# Fitting a nanobody to a mixed charged and aromatic surface

The target, an alphaproteobacterial uroporphyrin-III C-methyltransferase, posed a chemical problem: acidic and basic side chains lay interspersed with aromatic and aliphatic ones. A nanobody had to pair with both kinds of charge while covering the nonpolar groups between them. All structures and binding outcomes described here were computed, and none was measured.

Target sequence: MPPARPPIPDTPGERIRVKRIYRAARVSDGKRILVDRLWPRGVAKDRARLFDWCKDIAPSDTLRHWFHANPDQWQDFSTRYRAELATREDLVCELAGYAQGDVVTLLYASKDEEHNNAVVLRDCLRRWLEREGKNDRPT

Starting nanobody: DVQLVESGGGVVQPGGSLRLSCVASGYSISDMQLGWYRQAPGKEREKVAHITILGNTLYADSAKGRFTISRDESKNTVYLQMNSLRPEDTAAYYCRAELYRNGADYWGQGTLVTVSS

Predicted structure:
């Protein structure tokens, strides 16, 4: 029998997590979604235990290449990636929707666990969920 | 290289049904993430449905309950069954395959679906 899944946080925003894909998959990860544009080296699809690979929500190739050349410019990367995400509200809405009933773990390959695309995306999804809570009220 | 050929589009009345087919060649669909997208005139291309790497089927809100994506690995084919069609479903429909190992994207040429009242 698989182990019981731990309780899901009550606040939808607290259900959005980030995790490096090379760390062991756990049942507590819930819906595991890869948010990099490129498939990570050395990861077999059946061992990744992905719910989905949403490569279209990843930073554009232009932004990814720019940040690779300018890794010390985290604030500029964050600003530019948030601007890209603003043009893809369809994908943001889709991913945030999974957090209504489950943990969502955004997976990434970068060695930098603090400054990567998944961290920016998590914050964007959390803000989306906060805004949707306000927008669901009767007007 | 992967080639994708869509078929099954056409003209249908509201409430009708169509089944789109996308035949892949050059690579097995069992190793792909597969999807259907559409683009109406003057609008951006949008995802309609896809089959994840683990075989889960996922749908846009506009398609839920009406459309079904499926695949047949023996024919290397992905399908979109579209029921209860509406005029707003009128679009060119495209098949997409994403190879997980190298990240390559492949798109079909599209098949036109027209729902006229």
């Amino acid at each position: 029998m698989p182990p019981a899944r731990p309780p899901i946080p009550d606040t939808p925003g607290e259900r959005i997590r980030v995790k490096r894909i090379y760390r062991a998959a756990r049942v507590s990860d819930g819906k595991r979604i890869l948010v990099d544009r490129l498939w990570p080296r050395g990861v077999a699809k059946d061992r990744a235990r992905l719910f989905d690979w949403c490569k279209d929500i990843a930073p554009s190739d232009t932004l990814r290449h720019w940040f690779h050349a300018n890794p010390d410019q985290w604030q500029d990367f964050s600003t530019r990636y948030r601007a890209e995400l603003a043009t893809r509200e369809d994908l943001v809405c889709e991913l945030a929707g999974y957090a209504q009933g489950d943990v969502v773990t955004l997976l990434y390959a970068s060695k930098d666990e603090e400054h990567n695309n998944a961290v920016v995306l998590r914050d964007c999804l959390r803000r989306w969920l906060e805004r949707e809570g306000k927008n669901d009220r009767p007007t | 290289d992967v080639q994708l050929v869509e078929s099954g589009g056409g003209v249908v009345q509201p409430g009708g049904s169509l089944r789109l087919s996308c035949v892949a060649s050059g690579y097995s669909i069992s190793d792909m993430q597969l999807g259907w997208y559409r683009q109406a005139p003057g609008k951006e291309r949008e995802k309609v449905a896809h089959i994840t790497i683990l075989g889960n089927t996922l749908y846009a809100d506009s398609a839920k309950g009406r459309f079904t994506i499926s695949r047949d690995e023996s024919k290397n084919t992905v399908y979109l069954q579209m029921n209860s069609l509406r005029p707003e479903d009128t679009a060119a429909y495209y098949c997409r395959a994403e190879l997980y190992r190298n990240g390559a994207d492949y798109w079909g040429q599209g098949t036109l679906v027209t729902v006229s009242s």

Residues are numbered sequentially along each chain, not by an antibody scheme. Initially, the binder's CDR1 met target K45 and W53, its CDR2 lay along target R49 to D52 and touched K45, and its CDR3 reached target W39, K45, K55 and D56. Each mutant was made from, and compared with, the best design so far, called the incumbent.

## 1. A104L+D105Y

This CDR3 pair was predicted to be severely damaging. Binder A104 had only grazed target K55, whereas D105 had formed a salt bridge with it, which tyrosine cannot do. The mutant had no reliable placement on the target, and this comparison could not apportion the blame.

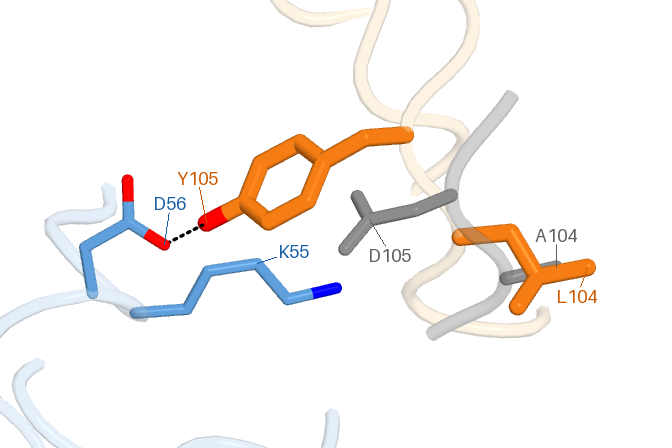
A104L+D105Y is shown near target K55 and D56, with old side chains in gray, new ones in orange and target residues in blue. Throughout, dashed lines are the polar contacts of just the one model drawn; the text goes by what most predictions agree on, which may be fewer bonds.

## 2. R96Y

R96Y made binding far less likely, by the model. This CDR3 arginine had formed a salt bridge with target D56 while sitting near the like-charged target K55. No credible complex emerged with tyrosine, suggesting that the attraction mattered more than the repulsion.

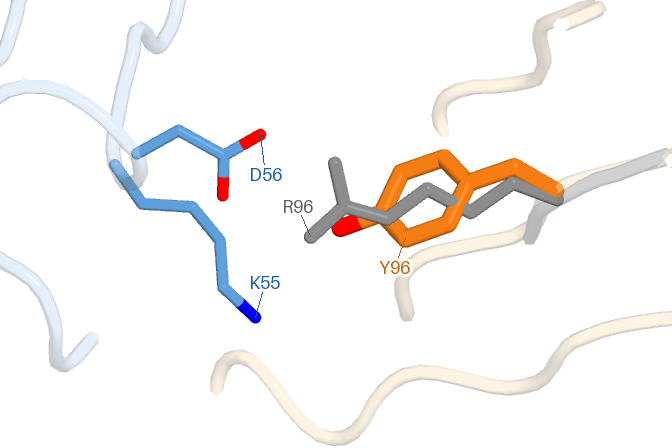
R96Y, laid onto the earlier design's pose, is shown beside target K55 and D56.

## 3. Y100I

Y100I, in CDR3, was predicted to be advantageous and became the incumbent. Isoleucine packed against target W39 and K45, just as tyrosine had. A compact hydrophobe may fit better against the indole ring and the lysine's hydrocarbon stem, but the unchanged partners left the gain unexplained.

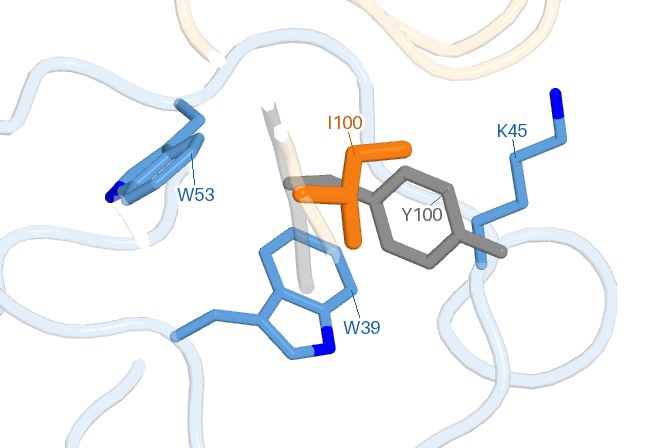
Y100I is shown with target W39, K45 and W53.

## 4. H50R+D105P

Together, H50R and D105P were predicted to be very damaging. They replaced the CDR2 histidine that hydrogen-bonded to target D52 and the CDR3 aspartate paired with target K55. Arginine can complement an acid, but it is long, and proline constrains the backbone. Either could have contributed to the loss of a dependable binding mode.

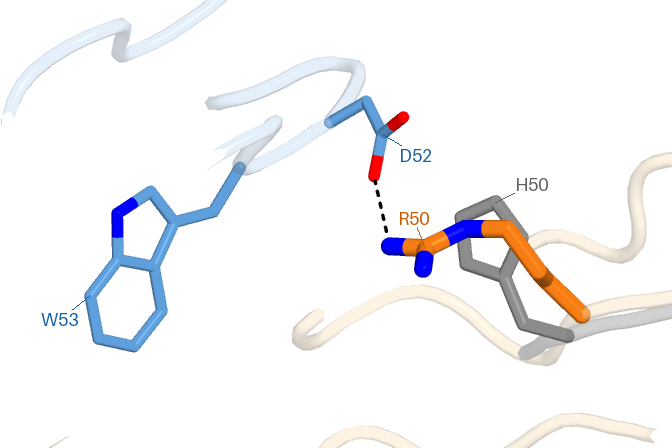
H50R is shown with target D52 and W53.

## 5. I53Y

The model found I53Y tolerated, with no clear gain, so the incumbent stayed. This CDR2 isoleucine had rested against target K45. Tyrosine kept that contact, added target W39 and L50, and hydrogen-bonded to the K45 backbone.

Elsewhere, binder N56, L58 and I100 picked up target F51, Y98 and W53, respectively, while binder L54 lost target L50. Broader contact did not translate into better predicted binding.

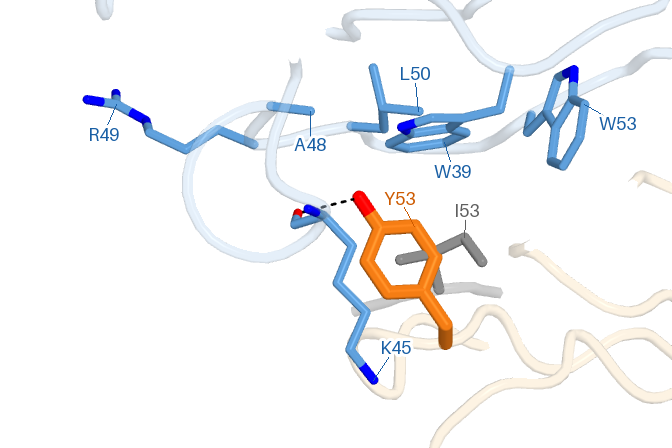
I53Y is shown among target W39, K45, A48, R49, L50 and W53.

## 6. T52Y

With T52Y, the nanobody was much less likely to bind, by the model. In the incumbent, this CDR2 threonine lay against target F51 and D52 and hydrogen-bonded to the F51 backbone. The mutant could not be placed convincingly, perhaps because a ring was too large for such a close approach.

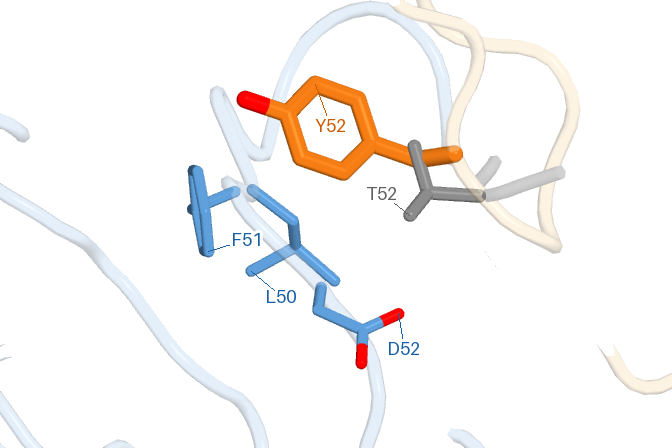
T52Y is shown beside target L50, F51 and D52.

## 7. L58K

L58K was predicted to do heavy damage. The CDR2 leucine had packed against target F51 and D52. Although lysine might seem a partner for that aspartate, no trustworthy complex resulted. Leucine's branched, nonpolar shape probably suited the phenylalanine better.

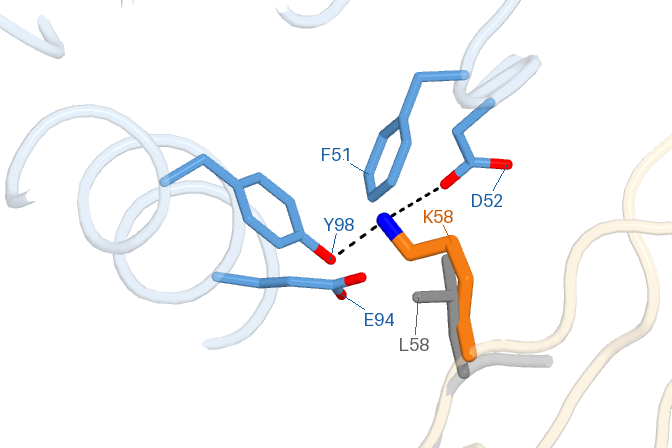
L58K is shown with target F51, D52, E94 and Y98.

## 8. R96Y

Tried again, now alongside I100, R96Y was still predicted to be severely damaging. The binding mode again became uncertain, so the change at binder position 100 evidently did not compensate for losing the arginine that paired with target D56.

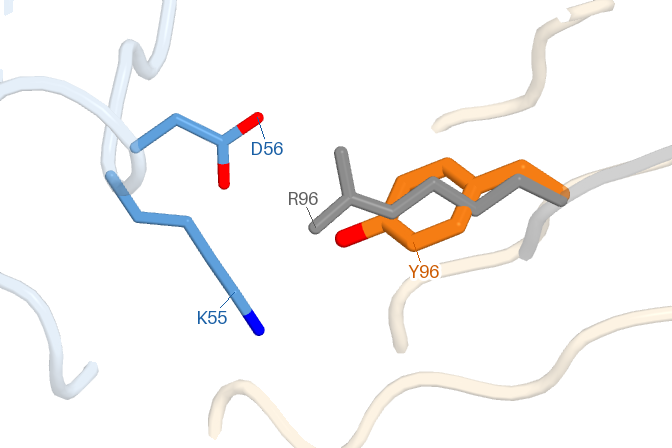
R96Y, overlaid on the earlier design's pose, appears with target K55 and D56.

## 9. A104L

Alone, A104L was predicted to be tolerated, but it did not displace the incumbent. Leucine, like alanine, only brushed target K55, so its extra bulk found little to cover. This pointed to D105Y as the likelier culprit in the first mutant, although that mutant still carried Y100.

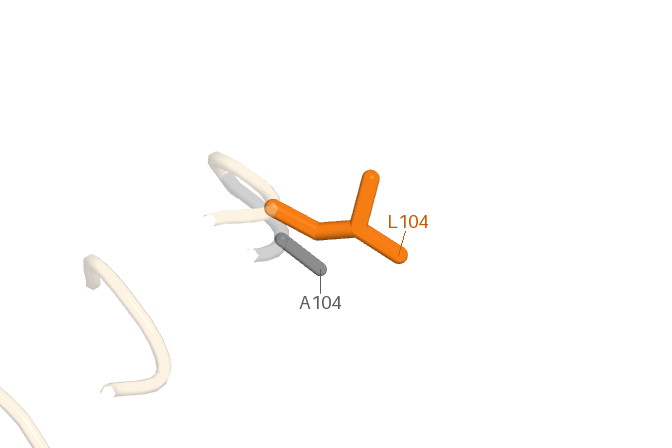
A104L is shown with no target residue close enough to be drawn.

## 10. T52I+D105Q

This combination left binding far less likely, by the model, and gave no reliable complex. Isoleucine lacked the hydroxyl of binder T52, which had hydrogen-bonded to the target F51 backbone, and glutamine lacked the charge that D105 had offered target K55. Their separate effects could not be read from this mutant.

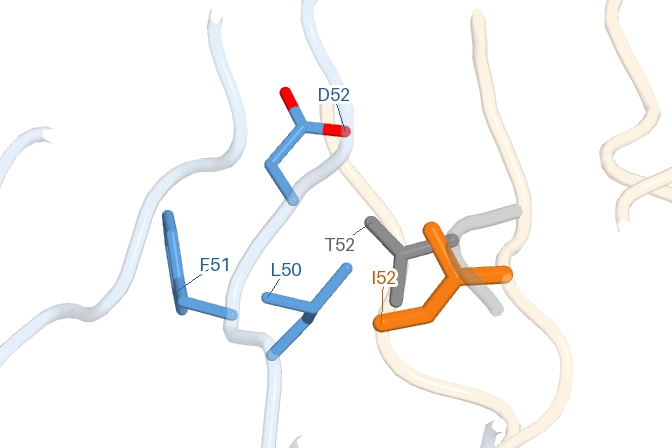
T52I, laid onto the earlier design's pose, is shown with target L50, F51 and D52.

## 11. L58F

L58F was predicted to be strongly damaging. Phenylalanine kept the position nonpolar, yet leucine's fit against target F51 and D52 gave way to an uncertain placement. Taken with L58K, this suggested that shape mattered here as well as hydrophobicity.

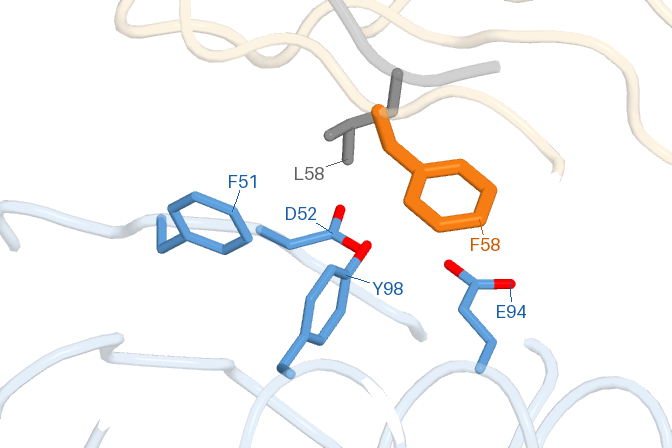
L58F is shown with target F51, D52, E94 and Y98.

## 12. D105N

Even the conservative D105N made the nanobody much less likely to bind, by the model. Asparagine is nearly the same size as aspartate but is neutral, and no convincing complex formed. This incumbent seemed to depend on D105 for its salt bridge to target K55.

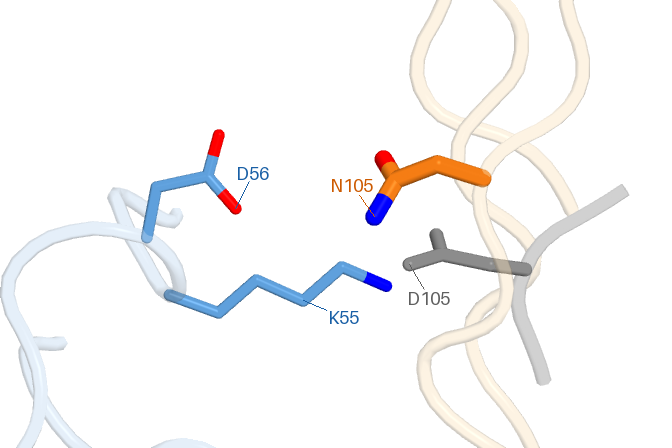
D105N is shown near target K55 and D56.

## 13. T52F

The prediction for T52F was again severe damage. Threonine's hydrogen bond to the target F51 backbone and its packing on F51 and D52 had no dependable replacement. Both aromatic substitutions had now fared badly, consistent with limited room at this binder position.

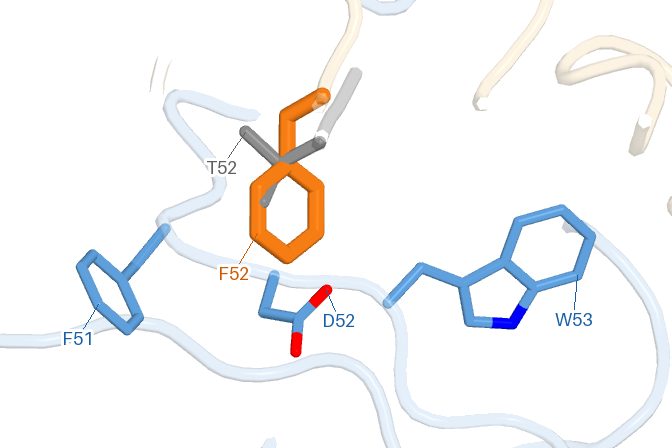
T52F, overlaid on the earlier design's pose, appears with target F51, D52 and W53.

## 14. D105Q

By itself, D105Q was predicted to be highly damaging, with no reliable placement. Like asparagine, the longer amide apparently could not stand in for the salt bridge to target K55 in this incumbent. D105Q could thus account for the tenth mutant's result, leaving the effect of T52I unknown.

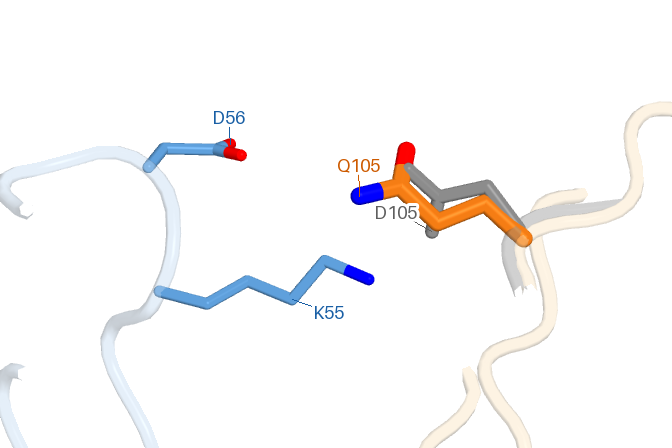
D105Q, laid onto the earlier design's pose, is shown near target K55 and D56.

## 15. H50Y

H50Y sharply lowered the likelihood of binding, by the model. Tyrosine can donate a hydrogen bond, but at a greater reach than the histidine that had engaged target D52. The absence of a credible complex suggested that the donor's size and position mattered.

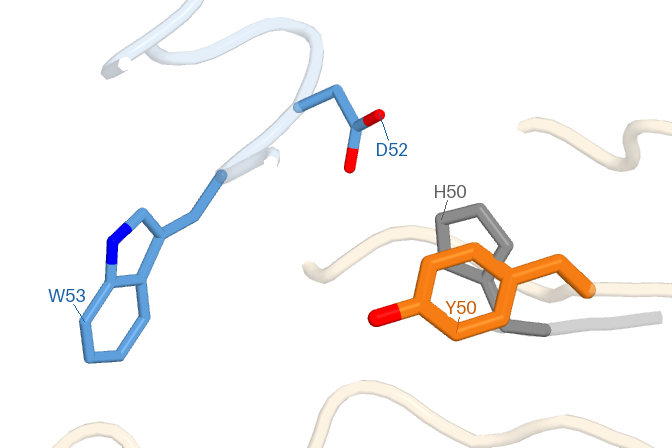
H50Y is shown with target D52 and W53.

## 16. E98D

E98D was predicted to be advantageous, and the mutant took over as incumbent. The CDR3 glutamate had merely packed against target K55, whereas aspartate formed a salt bridge with it. Shortening the side chain by a methylene group probably positioned the same charge better.

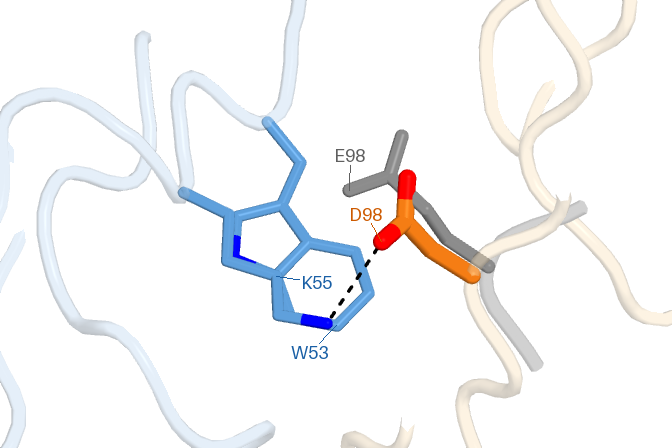
E98D is shown with target W53 and K55.

## 17. R96D

Reversing a charge with R96D made binding far less likely, by the model. An acid might have attracted target K55, but it forfeited arginine's salt bridge and would have faced the like-charged target D56. As with tyrosine, no trustworthy complex remained, supporting the importance of that pairing.

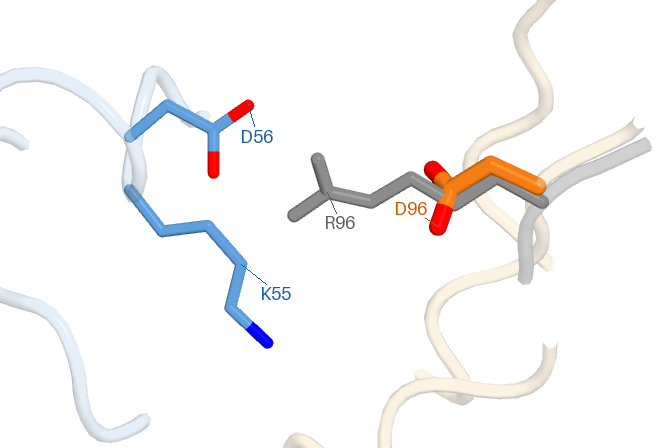
R96D is shown beside target K55 and D56.

## 18. G103N+D105T

This CDR3 pair was predicted to be advantageous and became the incumbent. Binder N103 kept glycine's backbone hydrogen bond to target K55, while also packing against target L38 and hydrogen-bonding to the target W39 backbone. Binder T105 replaced the salt bridge to K55 with a hydrogen bond, and binder R96 no longer sat close to that lysine's charge.

Earlier mutants lacking D105 had all fared badly, but here binder D98 supplied another salt bridge to target K55, which may have made the charge at 105 dispensable. Threonine's shape or the new N103 contacts could also have helped. Neither substitution was tested alone, so the credit belonged to the pair.

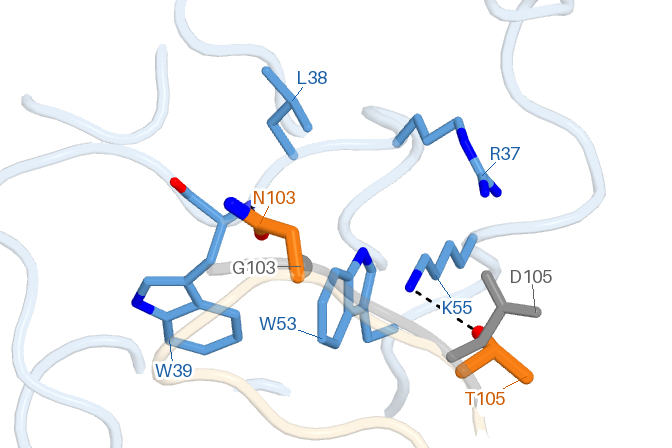
G103N+D105T is shown with target R37, L38, W39, W53 and K55.

## The resulting design

The best design carried E98D+Y100I+G103N+D105T, all in CDR3. By the model, it was far more likely to bind than the starting nanobody, and its interface was predicted with confidence.

Final nanobody: DVQLVESGGGVVQPGGSLRLSCVASGYSISDMQLGWYRQAPGKEREKVAHITILGNTLYADSAKGRFTISRDESKNTVYLQMNSLRPEDTAAYYCRADLIRNNATYWGQGTLVTVSS

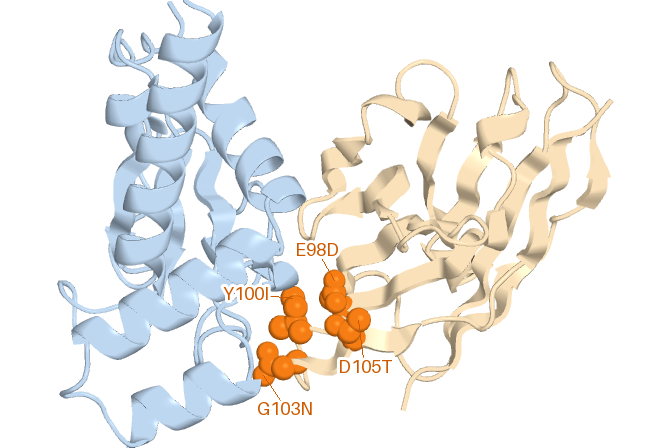
The whole final complex is shown with the target in pale blue, the binder in pale orange and the side chains that differ from the start as orange spheres.

## What this target wants

The predictions favored precise charge pairing at target K55 and D56: an arginine at binder 96 for D56 and a short acid at 98 for K55. Neutral T105 suited K55 in the company of D98 and N103, whose amide side chain extended the interface toward target L38 and W39. A compact hydrophobe at binder 100 was preferred against target W39 and K45.

Along target F51 and D52, the predictions favored keeping binder H50 as a hydrogen-bond partner, T52 as a small polar residue and L58 as a branched hydrophobe. Binder S30 and D31 at target K45, Q33 at target W53, L54 at target R49 and L50, and framework K47 at target E94 also contributed contacts but were never varied.

The model argued against tyrosine at binder 50, aromatic rings at 52 or 58, lysine at 58, losing R96, and leaving target K55 without a salt bridge. Extra bulk at binder 53 or 104 was tolerated but brought no clear predicted benefit.